Client: The target is a bacterial thioredoxin-dependent peroxiredoxin: MSLEGKKAPDFTLEGSDGKKHSLKDYAGKTVVIYFYPRDNTPGCTKEACGFRDLHQDLMARGVVLLGVSKDSLASHDKFIKAFGLPFTLLSDPDAAMMTAYGAFGEKVQYGKTTMGTIRSTVVVGPDGTVVKHWSKVAKAEAHPAQVAEFLAKQG

The starting binder is: DERKERQRRELIRILRLILKEARRKGSSREEVYDKFYDVAIDIAPDLDFEEQTRISESVLKEY

The two are predicted to dock like this:
């Protein structure tokens, strides 16, 4: 299900910077929010490092970057320190934000149906509207460049 | 407990299916290990990360 053209769902979560983060805190800014399954796993590390490498360019454009997973703040702290991540990771232990954004739900893998995090990304515009939604990211390593390309075309 | 034991058995079963697929495709050990992590959290959510890792590494030795 795509959120494009819709008002981004509200949220309030604890961040790795020791502060609470709500959607309203980012009014007037473009925000990239990416959802990933778990800290310190190979795919999630490749994705985070790709976003790390783009982070200065995003800041130069006035774009805020947030990562979201179910992991604890303690796990996020270790992940950030291990890979030098310069952006905030939010903790969604109940998957409430992820569910609202379509980033948590039913998955089928090798014939088994499970509930889990769906790797995905939204770009939220300054008025709180979702301007782009990758509802399922197949290739974590390639995805940050895909986001950068989208933002460059926005002009 | 019984739920965790079912999840352990199911995780091992699926990881071995991944190995069977990897042998047919000629996948690298790194590609297999990445796939193991992608599925373990979904298949065995009640097992902690350390236990999921031990199971994954044990099965990877078969490759």
């Amino acid at each position: 299900m795509s959120l494009e053209g819709k008002k981004a769902p509200d949220f309030t979560l604890e961040g790795s910077d020791g502060k609470k983060h709500s959607l309203k805190d980012y009014a007037g800014k473009t925000v990239v929010i990416y959802f990933y399954p778990r800290d310190n796993t190979p795919g999630c590390t490749k994705e985070a490092c790709g976003f790390r490498d783009l982070h200065q360019d995003l800041m130069a454009r006035g774009v805020v970057l947030l990562g979201v997973s179910k992991d604890s703040l303690a796990s996020h702290d270790k992940f950030i320190k291990a890979f030098g991540l310069p952006f905030t990771l939010l903790s969604d232990p109940d998957a409430a934000m992820m569910t609202a954004y379509g980033a948590f739900g039913e998955k089928v893998q090798y014939g088994k149906t499970t509930m889990g995090t769906i790797r995905s990304t939204v770009v939220v515009g300054p008025d709180g509207t979702v301007v782009k939604h990758w509802s399922k990211v197949a290739k974590a390593e390639a995805h940050p460049a895909q986001v950068a390309e989208f933002l460059a075309k926005q002009g | 407990d019984e739920r965790k034991e079912r999840q352990r058995r199911e995780l091992i079963r699926i990881l071995r299916l991944i190995l069977k697929e990897a042998r047919r495709k000629g996948s690298s050990r790194e590609e297999v290990y990445d796939k193991f992590y992608d599925v373990a959290i979904d298949i065995a959510p009640d097992l902690d990360f350390e236990e999921q890792t031990r199971i994954s590494e044990s099965v990877l030795k078969e490759y």

Consultant: All structures and binding effects here are computed, and none is measured.

Client: What do I14D, D42N and Q52V do? Binder Ile14 touches target Tyr110 and Lys112, and Gln52 hydrogen-bonds to target Arg38. Binder Asp42 forms a salt bridge with target Lys107, hydrogen-bonds to Gln109 and touches Thr114.

Consultant: They are predicted to destabilize the complex greatly, leaving no reliable pose. Losing nonpolar contact, a charge pair and a hydrogen bond together may be too much.

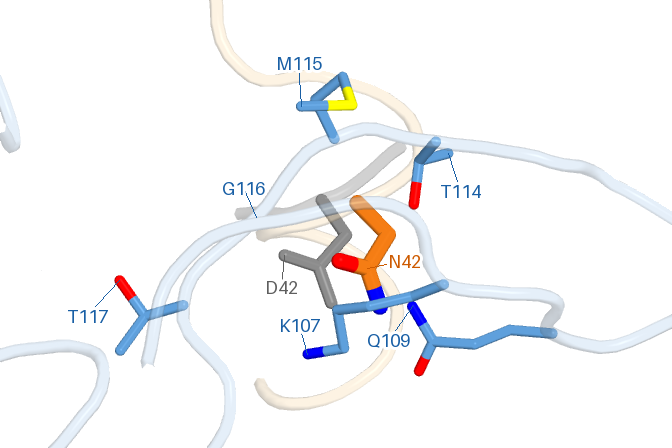
D42N overlaid on the earlier pose near target Lys107, Gln109 and Thr114, with the old side chain gray, the new orange and target residues blue. In every panel, a dashed line is a polar contact in that particular model; the discussion ignores those that don't recur across predictions.

Client: And I18F, I41E and D42S? Ile18 meets target Tyr110, Ile41 meets target Arg38, and Asp42 pairs with target Lys107.

Consultant: The modelled interaction gets weaker, and the binder's placement is uncertain. Asp42's charge is again missing, a plausible but unisolated cause.

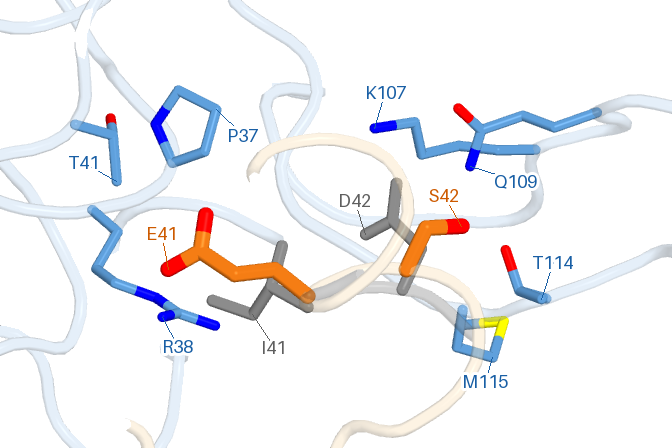
D42S and I41E overlaid on the earlier pose near target Arg38, Lys107 and Gln109.

Client: What about F36M and F49L? Phe36 has no lasting target contact, while Phe49 rests against target Arg38.

Consultant: This variant is computed to be favorable and becomes the incumbent. Leu49 touches target Arg38 and Thr41. Binder Asp38 gains a salt bridge to target Arg119, Ile41 reaches target Pro37, and Lys35 replaces Val39 against target Tyr110. Slimmer side chains may let the helices settle differently.

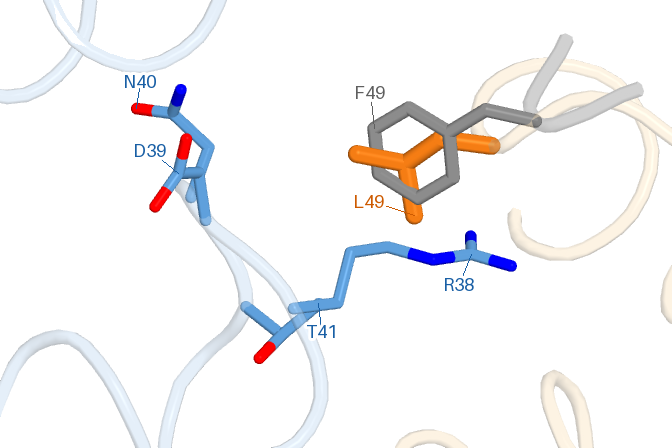
F49L beside target Arg38 and Thr41.

Client: Y37H and I41P? Tyr37 lies on target Thr41 and Pro42, Ile41 on target Pro37 and Arg38.

Consultant: The modelled interaction is about the same, so the incumbent stays. His37 keeps both partners, suggesting another ring can serve there, while Pro41 keeps only Arg38.

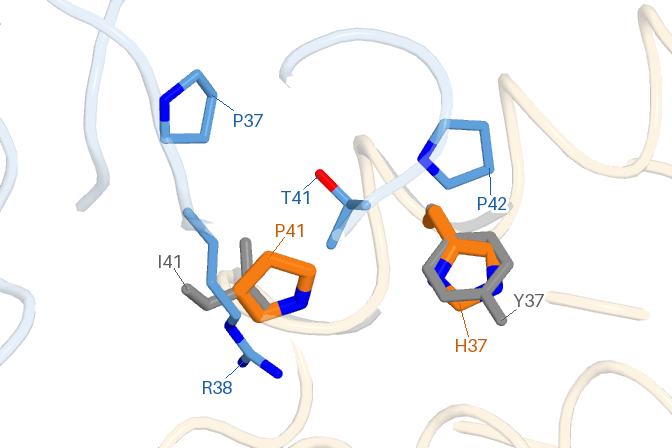
Y37H and I41P with target Pro37, Arg38, Thr41 and Pro42.

Client: How about I14F, E30W and L49D? Ile14 touches target Tyr110, Glu30 pairs with target Lys46, and Leu49 meets target Arg38 and Thr41.

Consultant: They are computed to be highly unfavorable, with no dependable pose. Crowding by the rings, a lost salt bridge or the new charge could each contribute.

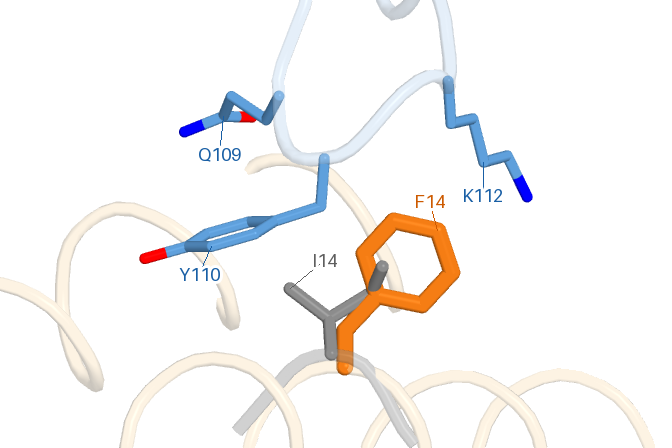
I14F near target Tyr110 and Lys112.

Client: S27E and I41P? Ser27 is in a loop without steady target contact, and Ile41 touches target Pro37 and Arg38.

Consultant: The pair is predicted to destabilize the complex. Pro41 loses Pro37, and binder Glu21 and Lys35 stop packing against target Tyr110. Proline may strain the second helix, though it is tolerated alongside Y37H, so the cause is unclear.

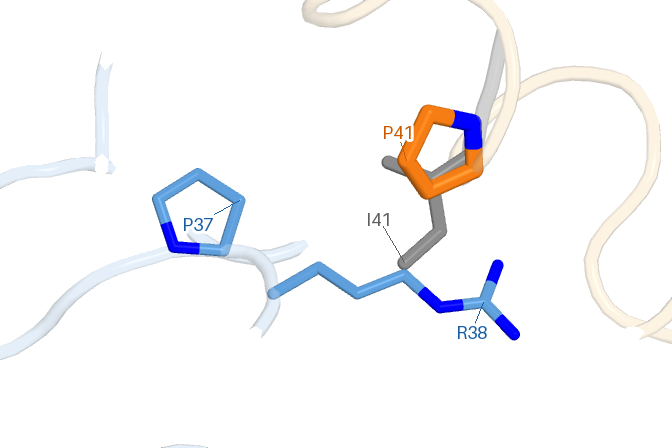
I41P beside target Pro37 and Arg38.

Client: What of L17I and L49Q? Leu17 contacts target Tyr110, and Leu49 target Arg38 and Thr41.

Consultant: The modelled interaction weakens. Ile17 retains Tyr110, but binder Glu21 no longer packs there. Gln49 keeps Arg38 and trades Thr41 for a hydrogen bond to target Asn40's backbone, perhaps a poor exchange.

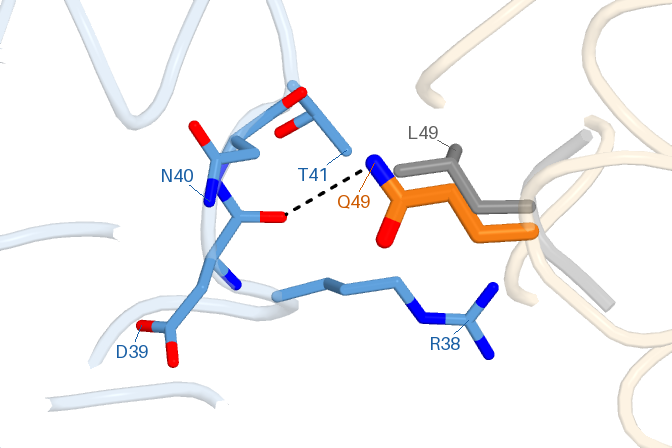
L49Q with target Arg38, Asn40 and Thr41.

Client: E10S, I41E and L49T? Glu10 pairs with target Lys112. Ile41 and Leu49 share target Arg38 and touch Pro37 and Thr41, respectively.

Consultant: This combination is computed to be unfavorable. Glu41 pairs with Arg38, but Ser10 and Thr49 only graze the target, and salt bridges to target Lys46 and Arg119 disappear. The losses apparently outweigh the gain.

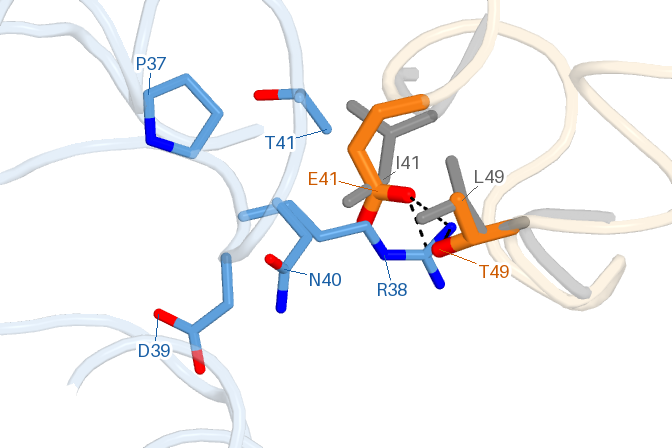
I41E and L49T near target Pro37, Arg38 and Thr41.

Client: And I14V with I41P? Ile14 leans on target Tyr110, Ile41 on target Pro37 and Arg38.

Consultant: Together they are predicted to destabilize the complex. Val14 keeps Tyr110 and binder Val39 gains target Gln109, but Pro41 loses Pro37. The shorter valine may cover the tyrosine less fully.

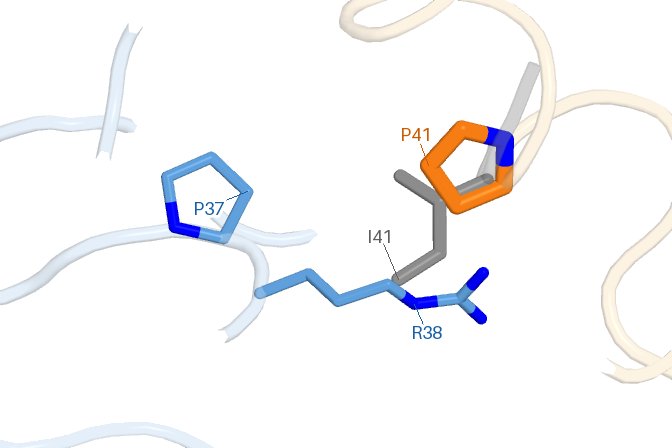
I41P against target Pro37 and Arg38.

Client: D38Y and Q52E? Asp38 pairs with target Arg119, and Gln52 hydrogen-bonds to target Arg38.

Consultant: The modelled interaction gets weaker. Tyr38 merely brushes target Lys107, Gln109 and Arg119. Glu52 forms a salt bridge with Arg38, which seemingly cannot replace the one lost.

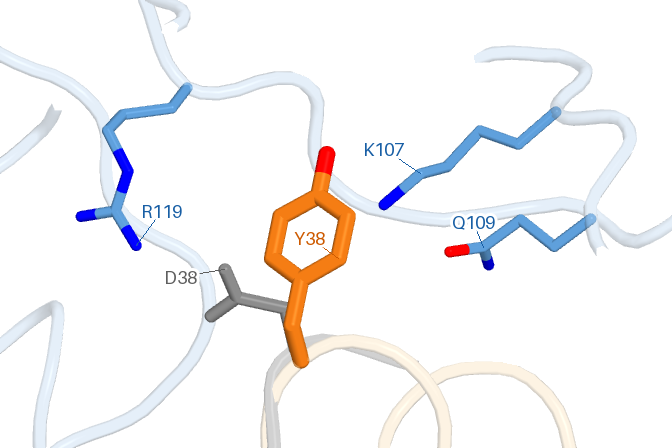
D38Y among target Lys107, Gln109 and Arg119.

Client: How do E10D and S56I fare? Glu10 packs and pairs with target Lys112, while Ser56 has no regular target partner.

Consultant: They are predicted to stabilize the complex and are carried forward. Asp10 keeps the salt bridge, binder Ile14 gains target Lys112, and binder Lys35 hydrogen-bonds to target Tyr110. Ile56 makes no steady contact, so any contribution is probably indirect.

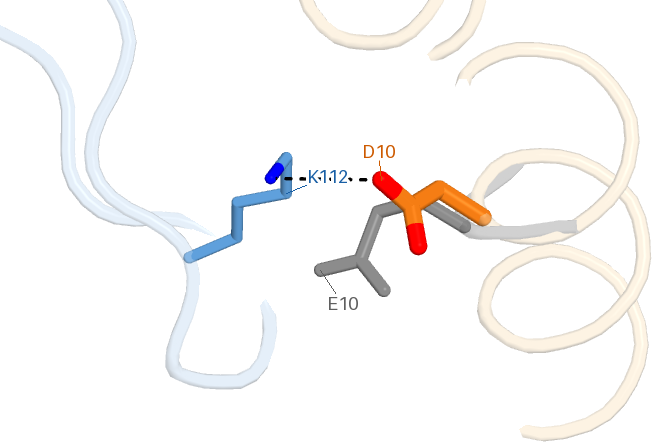
E10D beside target Lys112.

Client: I14T and I41L? Ile14 now touches target Tyr110 and Lys112, and Ile41 only target Arg38.

Consultant: The result is computed to be unfavorable. Leu41 adds target Pro37, but Thr14 loses Lys112, and binder Lys35 loses its hydrogen bond. Threonine may be too small and polar here.

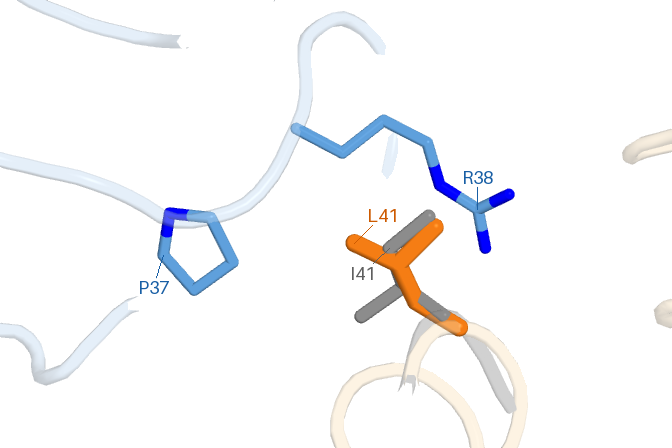
I41L with target Pro37 and Arg38.

Client: What about I18L, I41Y and L49R? The incumbent's residues touch target Tyr110, Arg38 and Asn40, respectively.

Consultant: The modelled interaction gets much weaker. Those contacts persist, with new hydrogen bonds from Tyr41 to target Asp71 and from Arg49 to the target backbone. However, Arg49 lies near target Arg38, suggesting repulsion. Binder Asp34 also loses its salt bridge to target Lys46, and binder Lys35 leaves Tyr110.

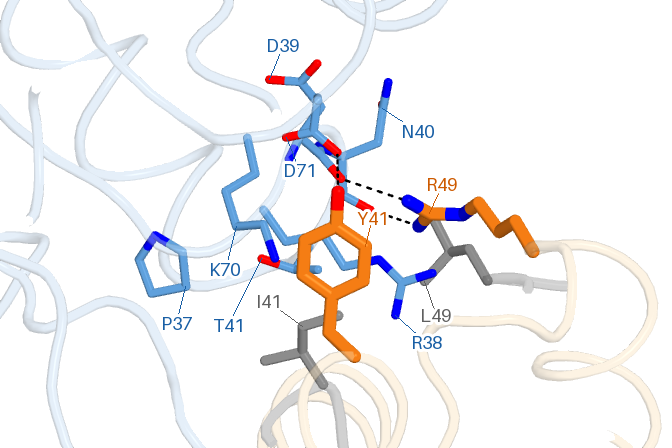
L49R and I41Y near target Arg38, Asp39, Asn40 and Asp71.

Client: D10E, D34I and L49M? Asp10 pairs with target Lys112, Asp34 with target Lys46, and Leu49 touches target Asn40.

Consultant: The modelled interaction gets stronger, making this the incumbent. Glu10 packs and pairs with Lys112, Ile34 covers target Pro42, Gly43 and Lys46, and Met49 spans target Arg38, Asn40 and Thr41. Broader packing may outweigh losing Asp34's salt bridge and binder Lys35's hydrogen bond.

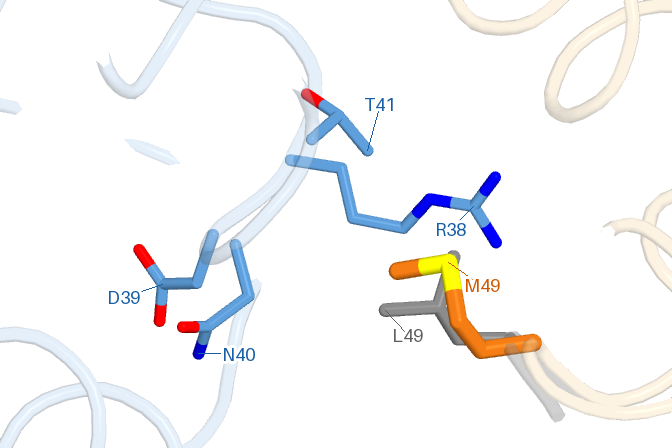
L49M beside target Arg38, Asn40 and Thr41.

Client: And D42P with M49G? Asp42 engages target Lys107 and Gln109, and Met49 target Arg38, Asn40 and Thr41.

Consultant: They are predicted to destabilize the complex severely, and no trustworthy pose emerges. Both remove interacting side chains, and both may disturb their helices.

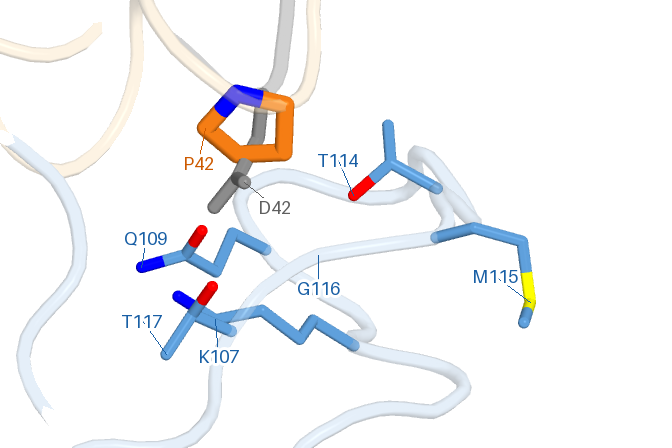
D42P near target Lys107 and Gln109.

Client: L19R and M49L? Leu19 lacks a steady target contact, and Met49 has those same partners.

Consultant: The computed effect is roughly neutral, and the incumbent remains. Arg19 finds no target partner, Leu49 misses target Thr41, and binder Glu10 loses its salt bridge, apparently at little cost.

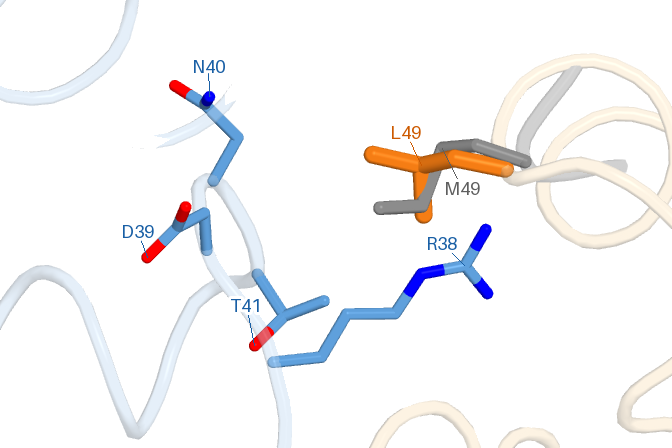
M49L with target Arg38, Asn40 and Thr41.

Client: What of E10G, D38E and I41M? Glu10 pairs with target Lys112, Asp38 with target Arg119, and Ile41 meets target Pro37 and Arg38.

Consultant: This variant is computed to be unfavorable. Glu38 keeps its salt bridge and Met41 adds target Thr41, but Gly10 loses contact. That loss, or a looser first helix, could be responsible.

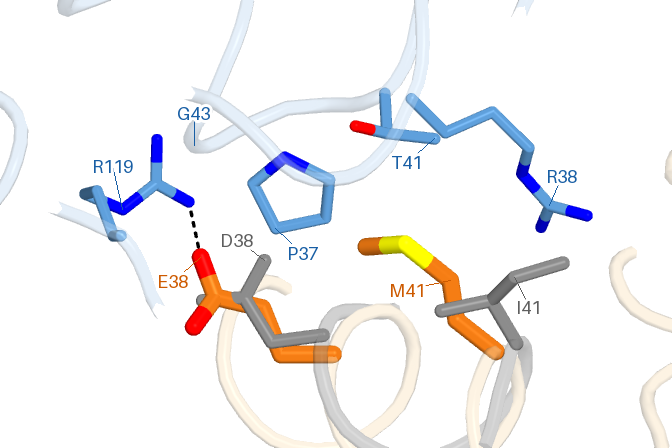
I41M and D38E near target Arg38, Thr41 and Arg119.

Client: S27E and M49L? Ser27 has no consistent target partner, while Met49 spans target Arg38, Asn40 and Thr41.

Consultant: The modelled interaction hardly changes, so neither is kept. Glu27 stays unengaged, Leu49 touches only Asn40, and binder Lys35 leaves target Tyr110. Leucine and methionine seem interchangeable here.

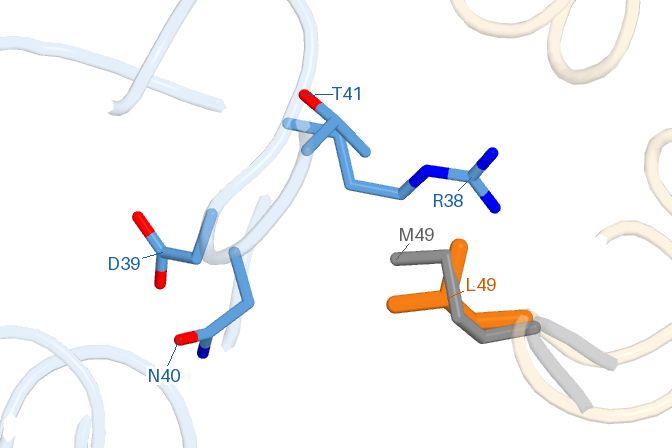
M49L alongside target Arg38, Asn40 and Thr41.

Client: Y33R, I41V and M49L? Tyr33 touches target Pro42, Ile41 target Pro37 and Arg38, and Met49 is as before.

Consultant: They are predicted to stabilize the complex and are kept. Arg33 retains Pro42, Val41 keeps only Arg38, and Leu49 meets target Asn40 and Thr41. These contacts do not explain the gain.

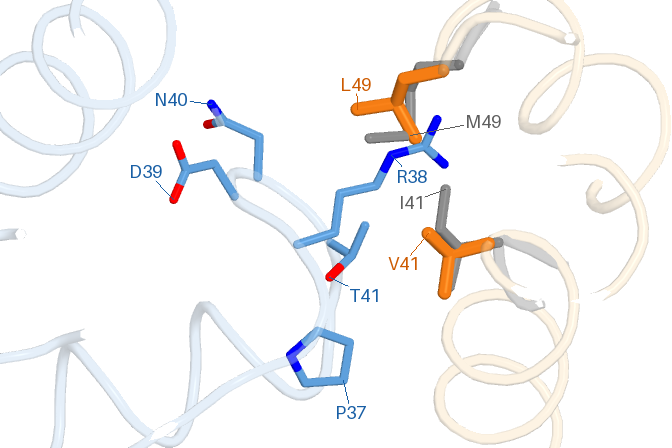
M49L and I41V near target Arg38, Asn40 and Thr41.

Client: Which design is best overall?

Consultant: That variant, whose modelled interaction is far stronger than the starting binder's. It carries Y33R, D34I, F36M, I41V, F49L and S56I, and its interface is confidently predicted: DERKERQRRELIRILRLILKEARRKGSSREEVRIKMYDVAVDIAPDLDLEEQTRIIESVLKEY

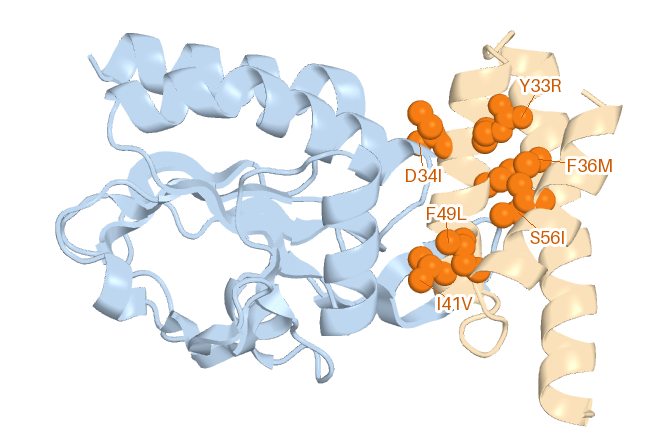
The final complex, with the target pale blue, the binder pale orange and side chains that differ from the start as orange spheres.

Client: What does this target want from a binder?

Consultant: The changes come in groups, so individual preferences are inferences. The predictions favor surrounding target Tyr110 with aliphatic Ile14, Leu17 and Ile18, plus a hydrogen bond from Glu21. They favor acidic residues at binder positions 10, 30, 38 and 42, facing the positive charges of target Lys112, Lys46, Arg119 and Lys107, respectively.

Along target Arg38 to Gly43, they favor packing from binder Ile34, a ring at 37, valine or isoleucine at 41, and leucine or methionine at 49, with Gln52 supplying a hydrogen bond. They disfavor variants that replace binder Ile14 or Asp42, put polar or charged residues at 49, or introduce glycine at helical contacts. An added hydrogen bond or salt bridge does not ensure a predicted gain when existing contacts are lost.